The target is holo-[acyl-carrier-protein] synthase from Paenibacillus: MIYGVGIDLQSVPQMDEAIGRQGERFLRKIFTPGEIAYCSKHRGAARHYAVRWAAKEAFYKAIGDVLPRKYGFLDVEVRNLPSGRPVLELHGSTGEAAAHYGLSFRISLSHSGDYALAQVLAIQEAGRAFPGLEPMREHAAGEAIRLC

The starting design is a 73-residue minibinder: SREEIEALYRAFERLLERARHADPEARPILRDEIVEVLQSLQEALASSGFDIEEYQEIMDELLRRLLAVLSRR

Predicted starting complex, target first:
């Protein structure tokens, strides 16, 4: 079952400009060490960074509509399989939440000319709604506060 | 709904054709409009009971067409 979807389009020249102006500190705020190592090996690294930024933005659009929480970009990593196919690897609290909710993700990354494009599809295990994933915490917390 | 999907697809087609023939100055504005339509279309497809493979085939084609138009500078 499709749980959520997102797309994002990024300018490669604008990414190149941001990298040039802000340097490594900017990269470390957004990209994992593995992503930096991968992108920096390539001539024209900006398009590799741009498509990874687009993937992170698309990811948060996909879960922002169906999960109530938003996590940082460093928890979301684009990795390349030996075949060259990109996948998402989730870390920290984002990875734990995705596993708890039974979510997996598919991504498509493309670039052409001055543009990078990413699509993220969040997939929930078939036939499974997560009982108790409605905002139980808010209801219970509100009742407990009133009683206290 | 199927009716909403068809309307969004027609809007995408019209905007894409305008972008193919647009001056470079107008293309960024049309690009942003096309992305907004695609975002609405992917949400409509995702909520309409398409299986994952059908959804991916449709969206992969639409995204490929967008990039092809944007790359024609």
């Amino acid at each position: 079952m499709i749980y959520g979807v997102g797309i994002d389009l990024q300018s490669v020249p604008q990414m190149d400009e941001a990298i040039g102006r802000q340097g490594e500190r900017f990269l470390r705020k957004i990209f994992t060490p593995g992503e930096i190592a991968y992108c920096s090996k390539h001539r024209g690294a900006a398009r590799h960074y741009a498509v990874r930024w687009a993937a992170k933005e698309a990811f948060y659009k996909a879960i922002g509509d169906v999960l109530p929480r938003k996590y940082g970009f460093l928890d979301v990593e684009v990795r390349n399989l030996p075949s060259g196919r990109p996948v998402l690897e989730l870390h920290g609290s984002t990875g734990e939440a995705a596993a708890h909710y039974g979510l997996s993700f598919r991504i498509s990354l493309s670039h052409s000319g001055d543009y990078a494009l990413a699509q993220v599809l969040a997939i929930q295990e078939a036939g499974r709604a997560f009982p108790g994933l409605e905002p139980m915490r808010e209801h219970a917390a509100g009742e407990a506060i009133r009683l206290c | 709904s199927r009716e909403e999907i068809e309307a969004l697809y027609r809007a995408f087609e019209r905007l894409l054709e305008r972008a193919r023939h647009a001056d470079p100055e107008a293309r960024p504005i049309l690009r942003d409009e096309i992305v907004e339509v695609l975002q609405s279309l992917q949400e409509a497809l995702a909520s309409s009971g398409f299986d994952i493979e059908e959804y991916q085939e449709i969206m992969d084609e639409l995204l490929r067409r967008l990039l092809a138009v944007l790359s024609r500078r």

The site is mostly a face of beta strands, where the target presents hydrophobic I2, V5, I7, L9, L117, L121 and I123 alongside R106, S108, S110, S112, Y115 and Q119. The binder lays its second and third helices across it. All structures and binding effects here are computed rather than observed. Each design is made from the best so far, which we call the template.

What verdict would you give E to Y at binder position 53, together with L to I at position 70? Unfavourable; predicted binding falls sharply. In the template's third helix, E53 forms a salt bridge with target R106, and L70 rests on target L9 and Y115. The variant cannot be placed reliably on the target, so we cannot divide the blame.

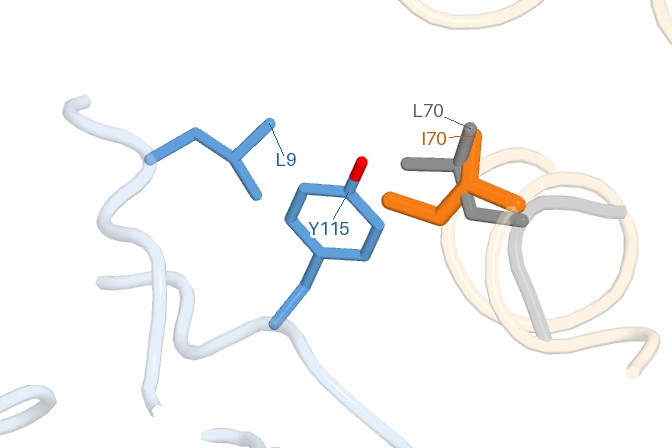
L to I at position 70 is overlaid on the template's pose near target L9 and Y115, with the old side chain gray, the new one orange and target residues blue. Each close-up shows one of several predicted models, with close polar atoms joined by dashes; a bond that most other predictions lack is treated as absent in the text.

Would I to Q at position 52 be expected to raise or lower binding? Lower it, most likely, and greatly. This third-helix isoleucine touches target I2, R106 and I123. Glutamine keeps only I2 and I123, and binder Q56 loses its hydrogen bond to R106. A polar amide probably sits poorly against this largely greasy patch.

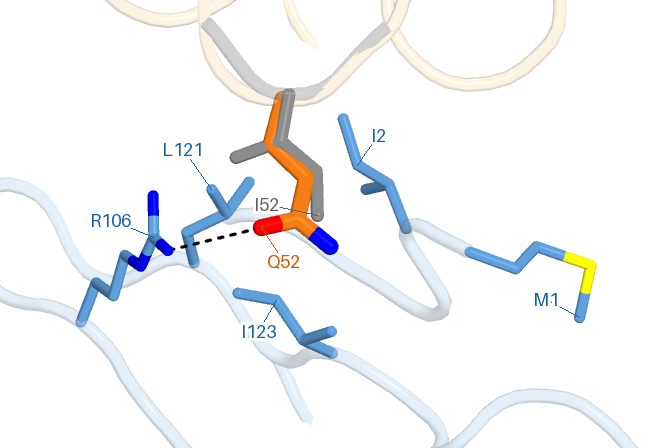
I to Q at position 52 is shown with target I2, R106, L121 and I123.

Is I to A at position 52 harmful or helpful? Helpful, by prediction, and this design becomes the template. Alanine only grazes the residues that isoleucine pressed against, along with target L121. Binder A46 leaves target I2, while binder D60 gains a hydrogen bond to target Q119. Perhaps the smaller side chain lets the third helix settle more comfortably.

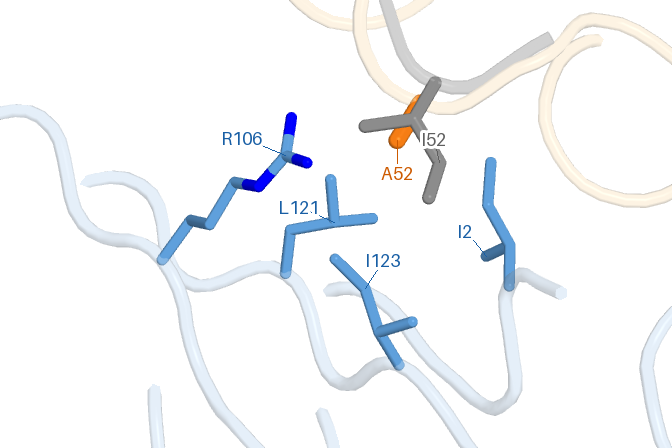
I to A at position 52 is overlaid on the new pose beside target I2, R106, L121 and I123.

Is L to Q at position 63 a help, a hindrance, or neither? A predicted hindrance. From the third helix, leucine touches target I7, L117 and Q119. Glutamine trades I7 for S110 and hydrogen bonds to target S108 and Q119, while binder Y55 loses its bond to Q119. The new bonds may not repay the cost of taking an amide out of water.

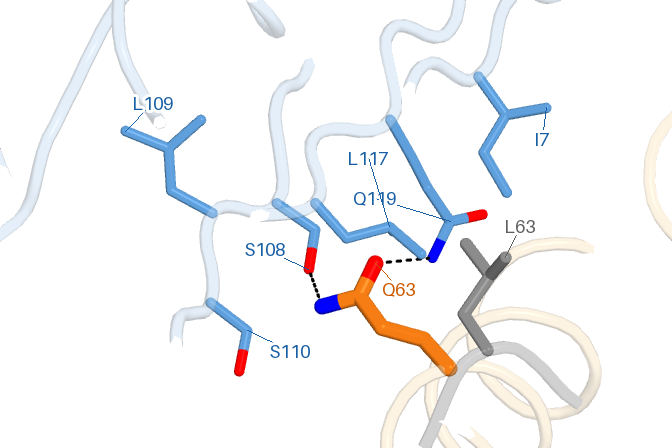
L to Q at position 63 appears among target I7, S108, S110, L117 and Q119.

Is complex formation favoured or disfavoured by E to K at position 13 with E to L at position 54? Strongly disfavoured, in the model. Neither position, in the first and third helices respectively, holds a steady target contact before or after. Yet binder Q42 and D60 lose their hydrogen bonds to target I7 and Q119, and binder L63 leaves I7. The effect looks indirect, and the contacts do not reveal its cause.

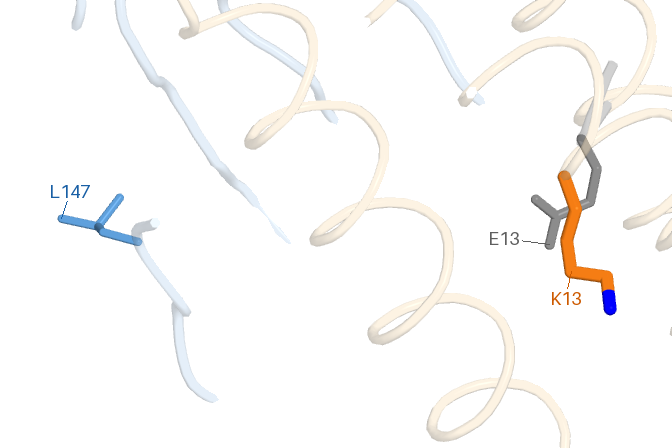
E to K at position 13 is shown with target L147.

Should we consider E to R at position 13 with L to K at position 38 an upgrade or a downgrade? A large predicted downgrade, with no dependable placement on the target. E13 has no lasting target contact in the template, whereas L38, in the second helix, covers target I7. Burying a charge there could be costly, though this design does not separate the two replacements.

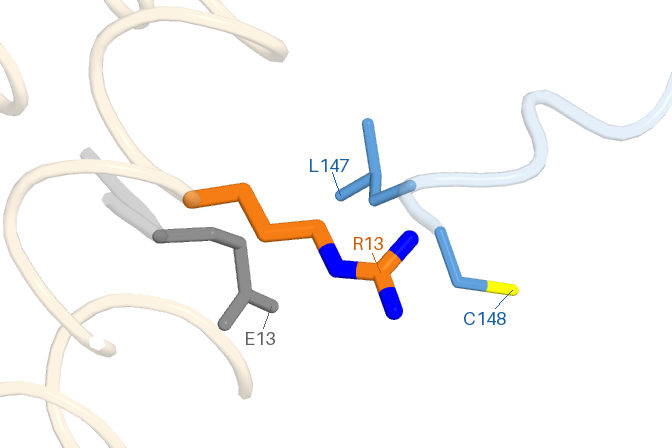
E to R at position 13 is overlaid on the template's pose with target L147 and C148.

What is your verdict on A to I at position 46? Unfavourable; computed binding drops steeply. The second-helix alanine lies against target V5, and the isoleucine variant finds no convincing fit. There may be too little room here for a branched side chain.

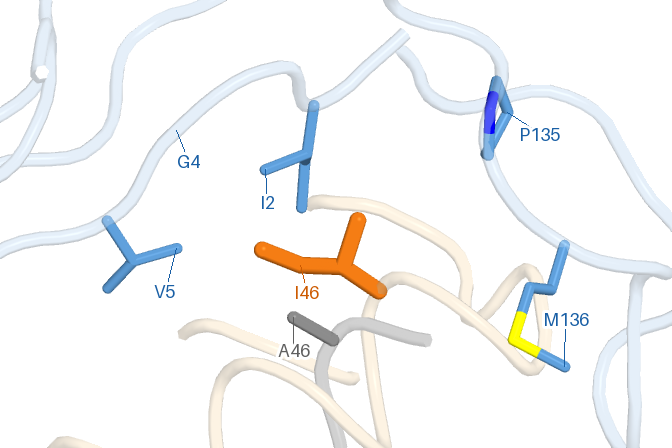
A to I at position 46 is shown near target I2, G4, V5 and M136.

Would you expect D to N at position 60 to raise or lower binding? Lower it, most likely. On the third helix, both side chains hydrogen bond to target S108 and Q119, although in the variant binder L67 loses contact with target H111. The charged carboxylate may accept stronger bonds, but the contacts alone do not settle this.

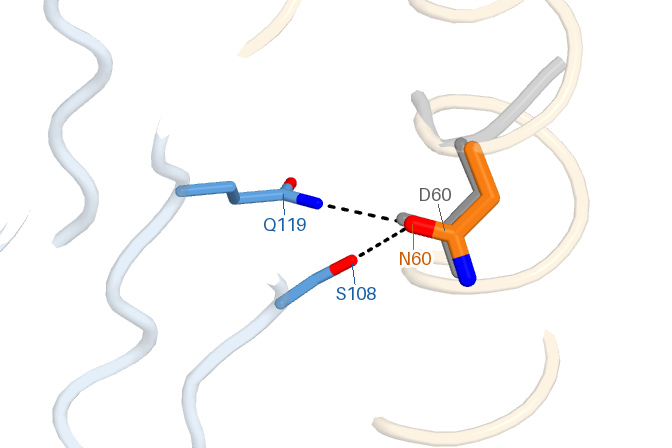
D to N at position 60 appears beside target S108 and Q119.

Is S to N at position 71 harmful or helpful? Very harmful, the prediction says. Near the end of the third helix, serine nestles against target S112 and makes hydrogen bonds with it, including to its backbone. The asparagine variant has no trustworthy bound arrangement, suggesting that this spot suits a short hydroxyl better than a longer amide.

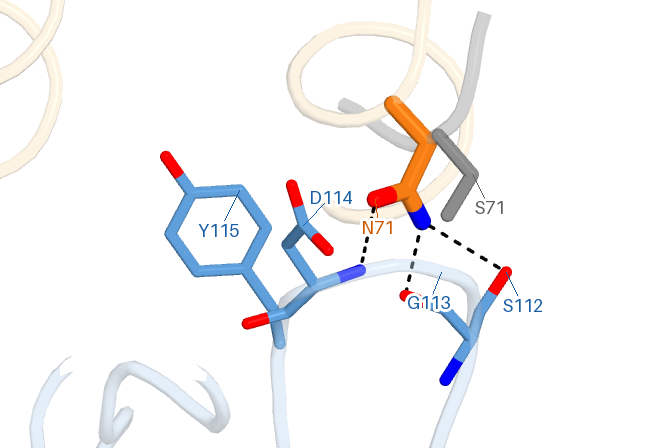
S to N at position 71 is shown with target S112, G113, D114 and Y115.

Would you call S to A at position 47 with A to I at position 52 a help, a hindrance, or neither? A hindrance, as modelled. In the second helix, S47 only brushes target M136, R137 and H139, while A47 makes backbone hydrogen bonds with target E138 and H139. I52 regains its original contacts, and binder A46 moves from target V5 to I2. Undoing the earlier improvement plausibly explains the loss, but position 47 is not tested alone.

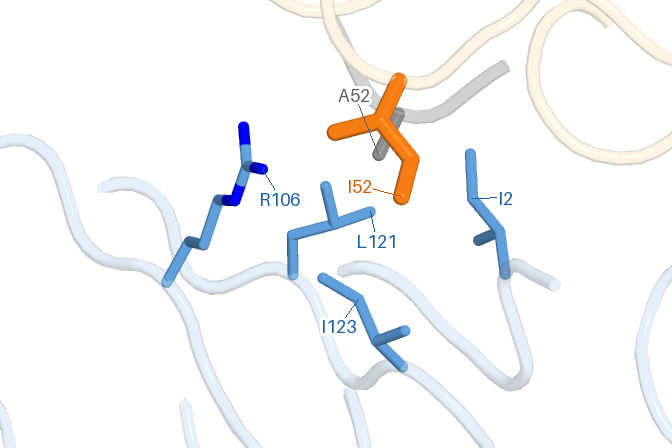
A to I at position 52 appears among target I2, R106, L121 and I123.

Is complex formation favoured or disfavoured by L to V at position 63? Favoured, by prediction, and valine joins the template. It keeps leucine's contacts with target L117 and Q119 but no longer reaches I7. Binder Q56 takes over from Y55 in hydrogen bonding to Q119, and binder L67 leaves target Y115 and L117. A compact hydrophobic residue may seat the helix better, though the contacts offer no clear explanation.

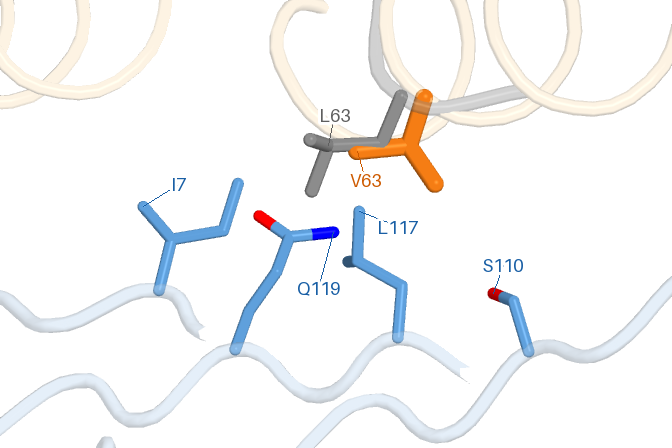
L to V at position 63 is shown with target I7, S110, L117 and Q119.

Is L to Y at position 67 with L to I at position 70 an upgrade or a downgrade? A predicted downgrade. Where L67 touches target S110, tyrosine also reaches H111 and S112 and hydrogen bonds to S110 and the L117 backbone. I70 keeps target Y115 and adds L9. However, binder D60 loses its bond to target S108, and binder V63 leaves target Q119. Gains at this end of the third helix may disturb its middle.

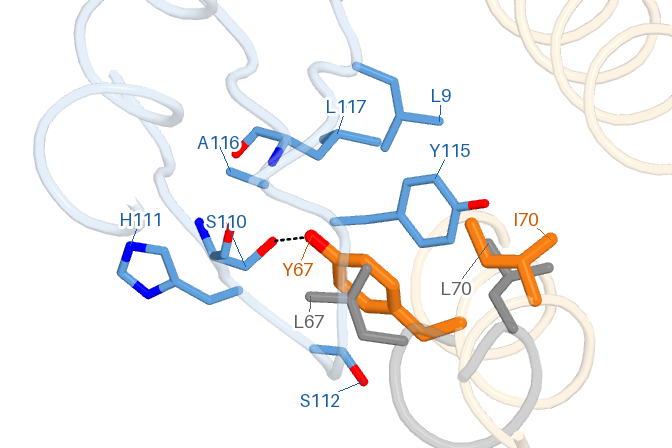
L to Y at position 67 and L to I at position 70 appear with target L9, S110, H111, S112, Y115 and L117.

How would you judge E to P at position 53 with Y to R at position 55? Unfavourable; modelled binding is far weaker. The salt bridge to target R106 disappears, and arginine merely skims target I2, where tyrosine covers I2, V5 and L121. The binder shifts, and its L38 leaves target I7. Proline may distort the helix, and arginine may suit the hydrophobic patch poorly.

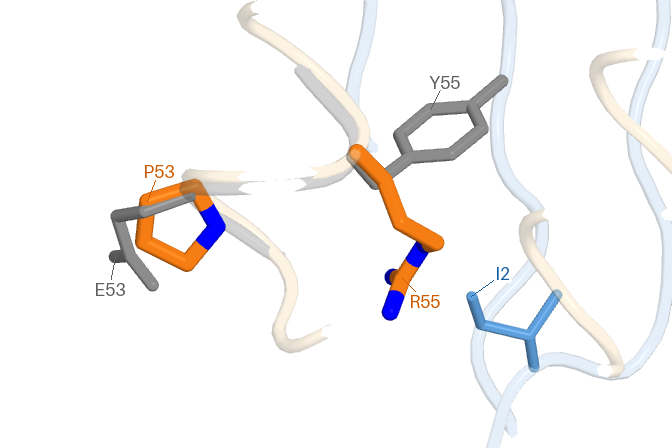
Y to R at position 55 and E to P at position 53 are overlaid on the new pose with target I2.

Would Q to W at position 39 with A to Y at position 52 raise or lower binding? Neither; predicted binding is about the same, and the template stays. Q39, in the second helix, touches target I7; tryptophan adds V5 and K61 and hydrogen bonds to the V5 backbone. Y52 leans on target R106 and L121, which alanine only grazes. The binder shifts, and its Q42 trades a bond to the backbone of target I7 for one to V120, so gains and losses may cancel.

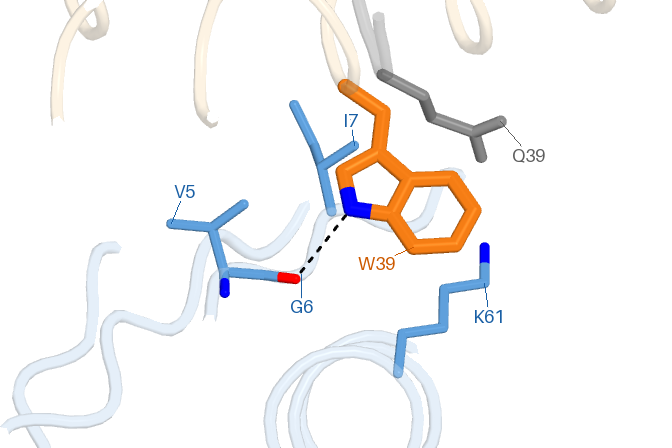
Q to W at position 39 is shown with target V5, G6, I7 and K61.

Is E to Y at position 53, on its own, harmful or helpful? Harmful, by prediction. Tyrosine gives up the salt bridge to target R106 and finds no lasting contact in return. With the replacement isolated, we have better grounds to infer that the charge pair matters.

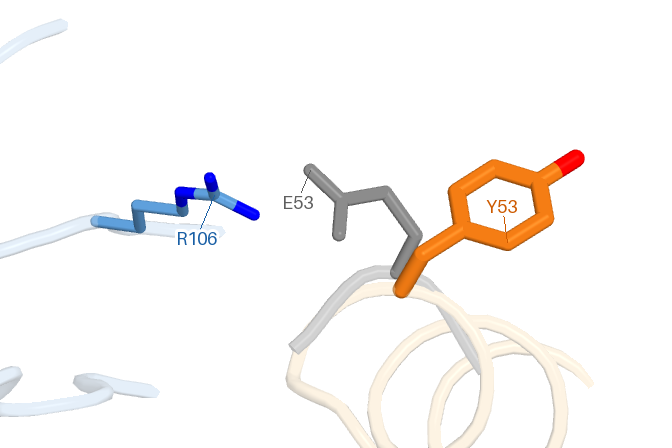
E to Y at position 53 appears beside target R106.

Is V to M at position 35 with Q to L at position 56 a help, a hindrance, or neither? A predicted help, and both enter the template. On the second helix, valine touches only target L9, whereas methionine reaches I7, D8, L9 and L117. L56 exchanges glutamine's hydrogen bond to target Q119 for packing against R106 and L121, and binder V63 leaves Q119. Broader hydrophobic coverage is a likely reason, but neither replacement can claim the credit alone.

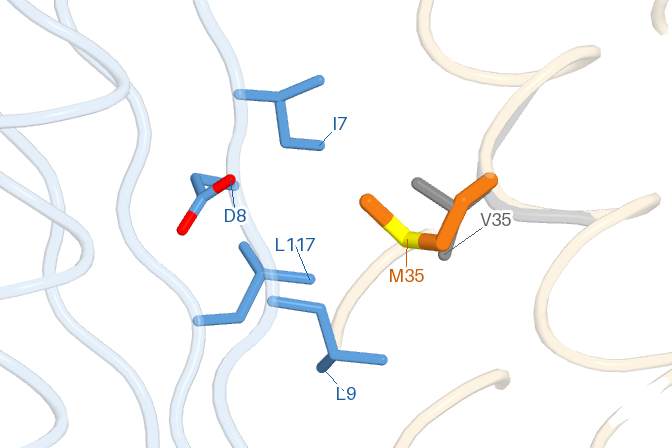
V to M at position 35 is overlaid on the new pose with target I7, D8, L9 and L117.

The best design carries M35, A52, L56 and V63, has a confidently modelled interface, and is predicted to bind far better than the start: SREEIEALYRAFERLLERARHADPEARPILRDEIMEVLQSLQEALASSGFDAEEYLEIMDELVRRLLAVLSRR

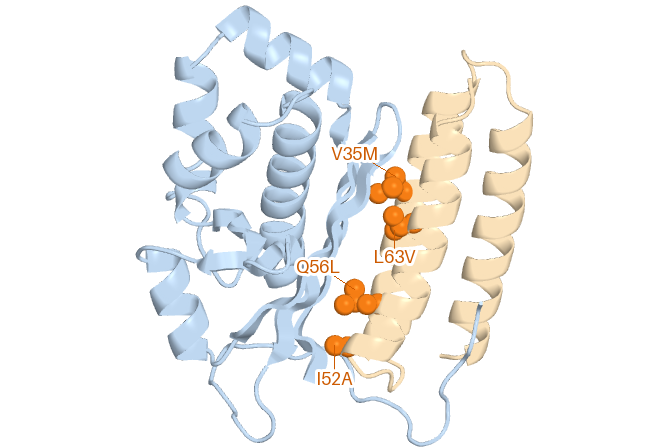
The whole final complex shows the target in pale blue and the binder in pale orange, with side chains that differ from the start as orange spheres.

So what does this target want from a binder? The predictions favour hydrophobic cover along its strands: binder M35 and L38 over target I7, Y55 over target I2, V5 and L121, and L56 against target R106 and L121, with binder L67 and L70 continuing toward target S112 and Y115. Among single replacements, they prefer compact nonpolar side chains: alanine at binder positions 46 and 52, and valine at 63.

Around that core, the favoured design keeps specific polar pairs: binder E53 with target R106, D60 with target S108 and Q119, and S71 with target S112. Binder Q42 and R31 also hydrogen bond to the target's I7 backbone and Y115 respectively, though neither is tested by replacement. The predictions argue against glutamine at binder position 52 or 63, isoleucine at 46, asparagine at 71, and losing the acid at 53 or 60. They also caution against judging a replacement by its added contacts without checking the rest of the interface.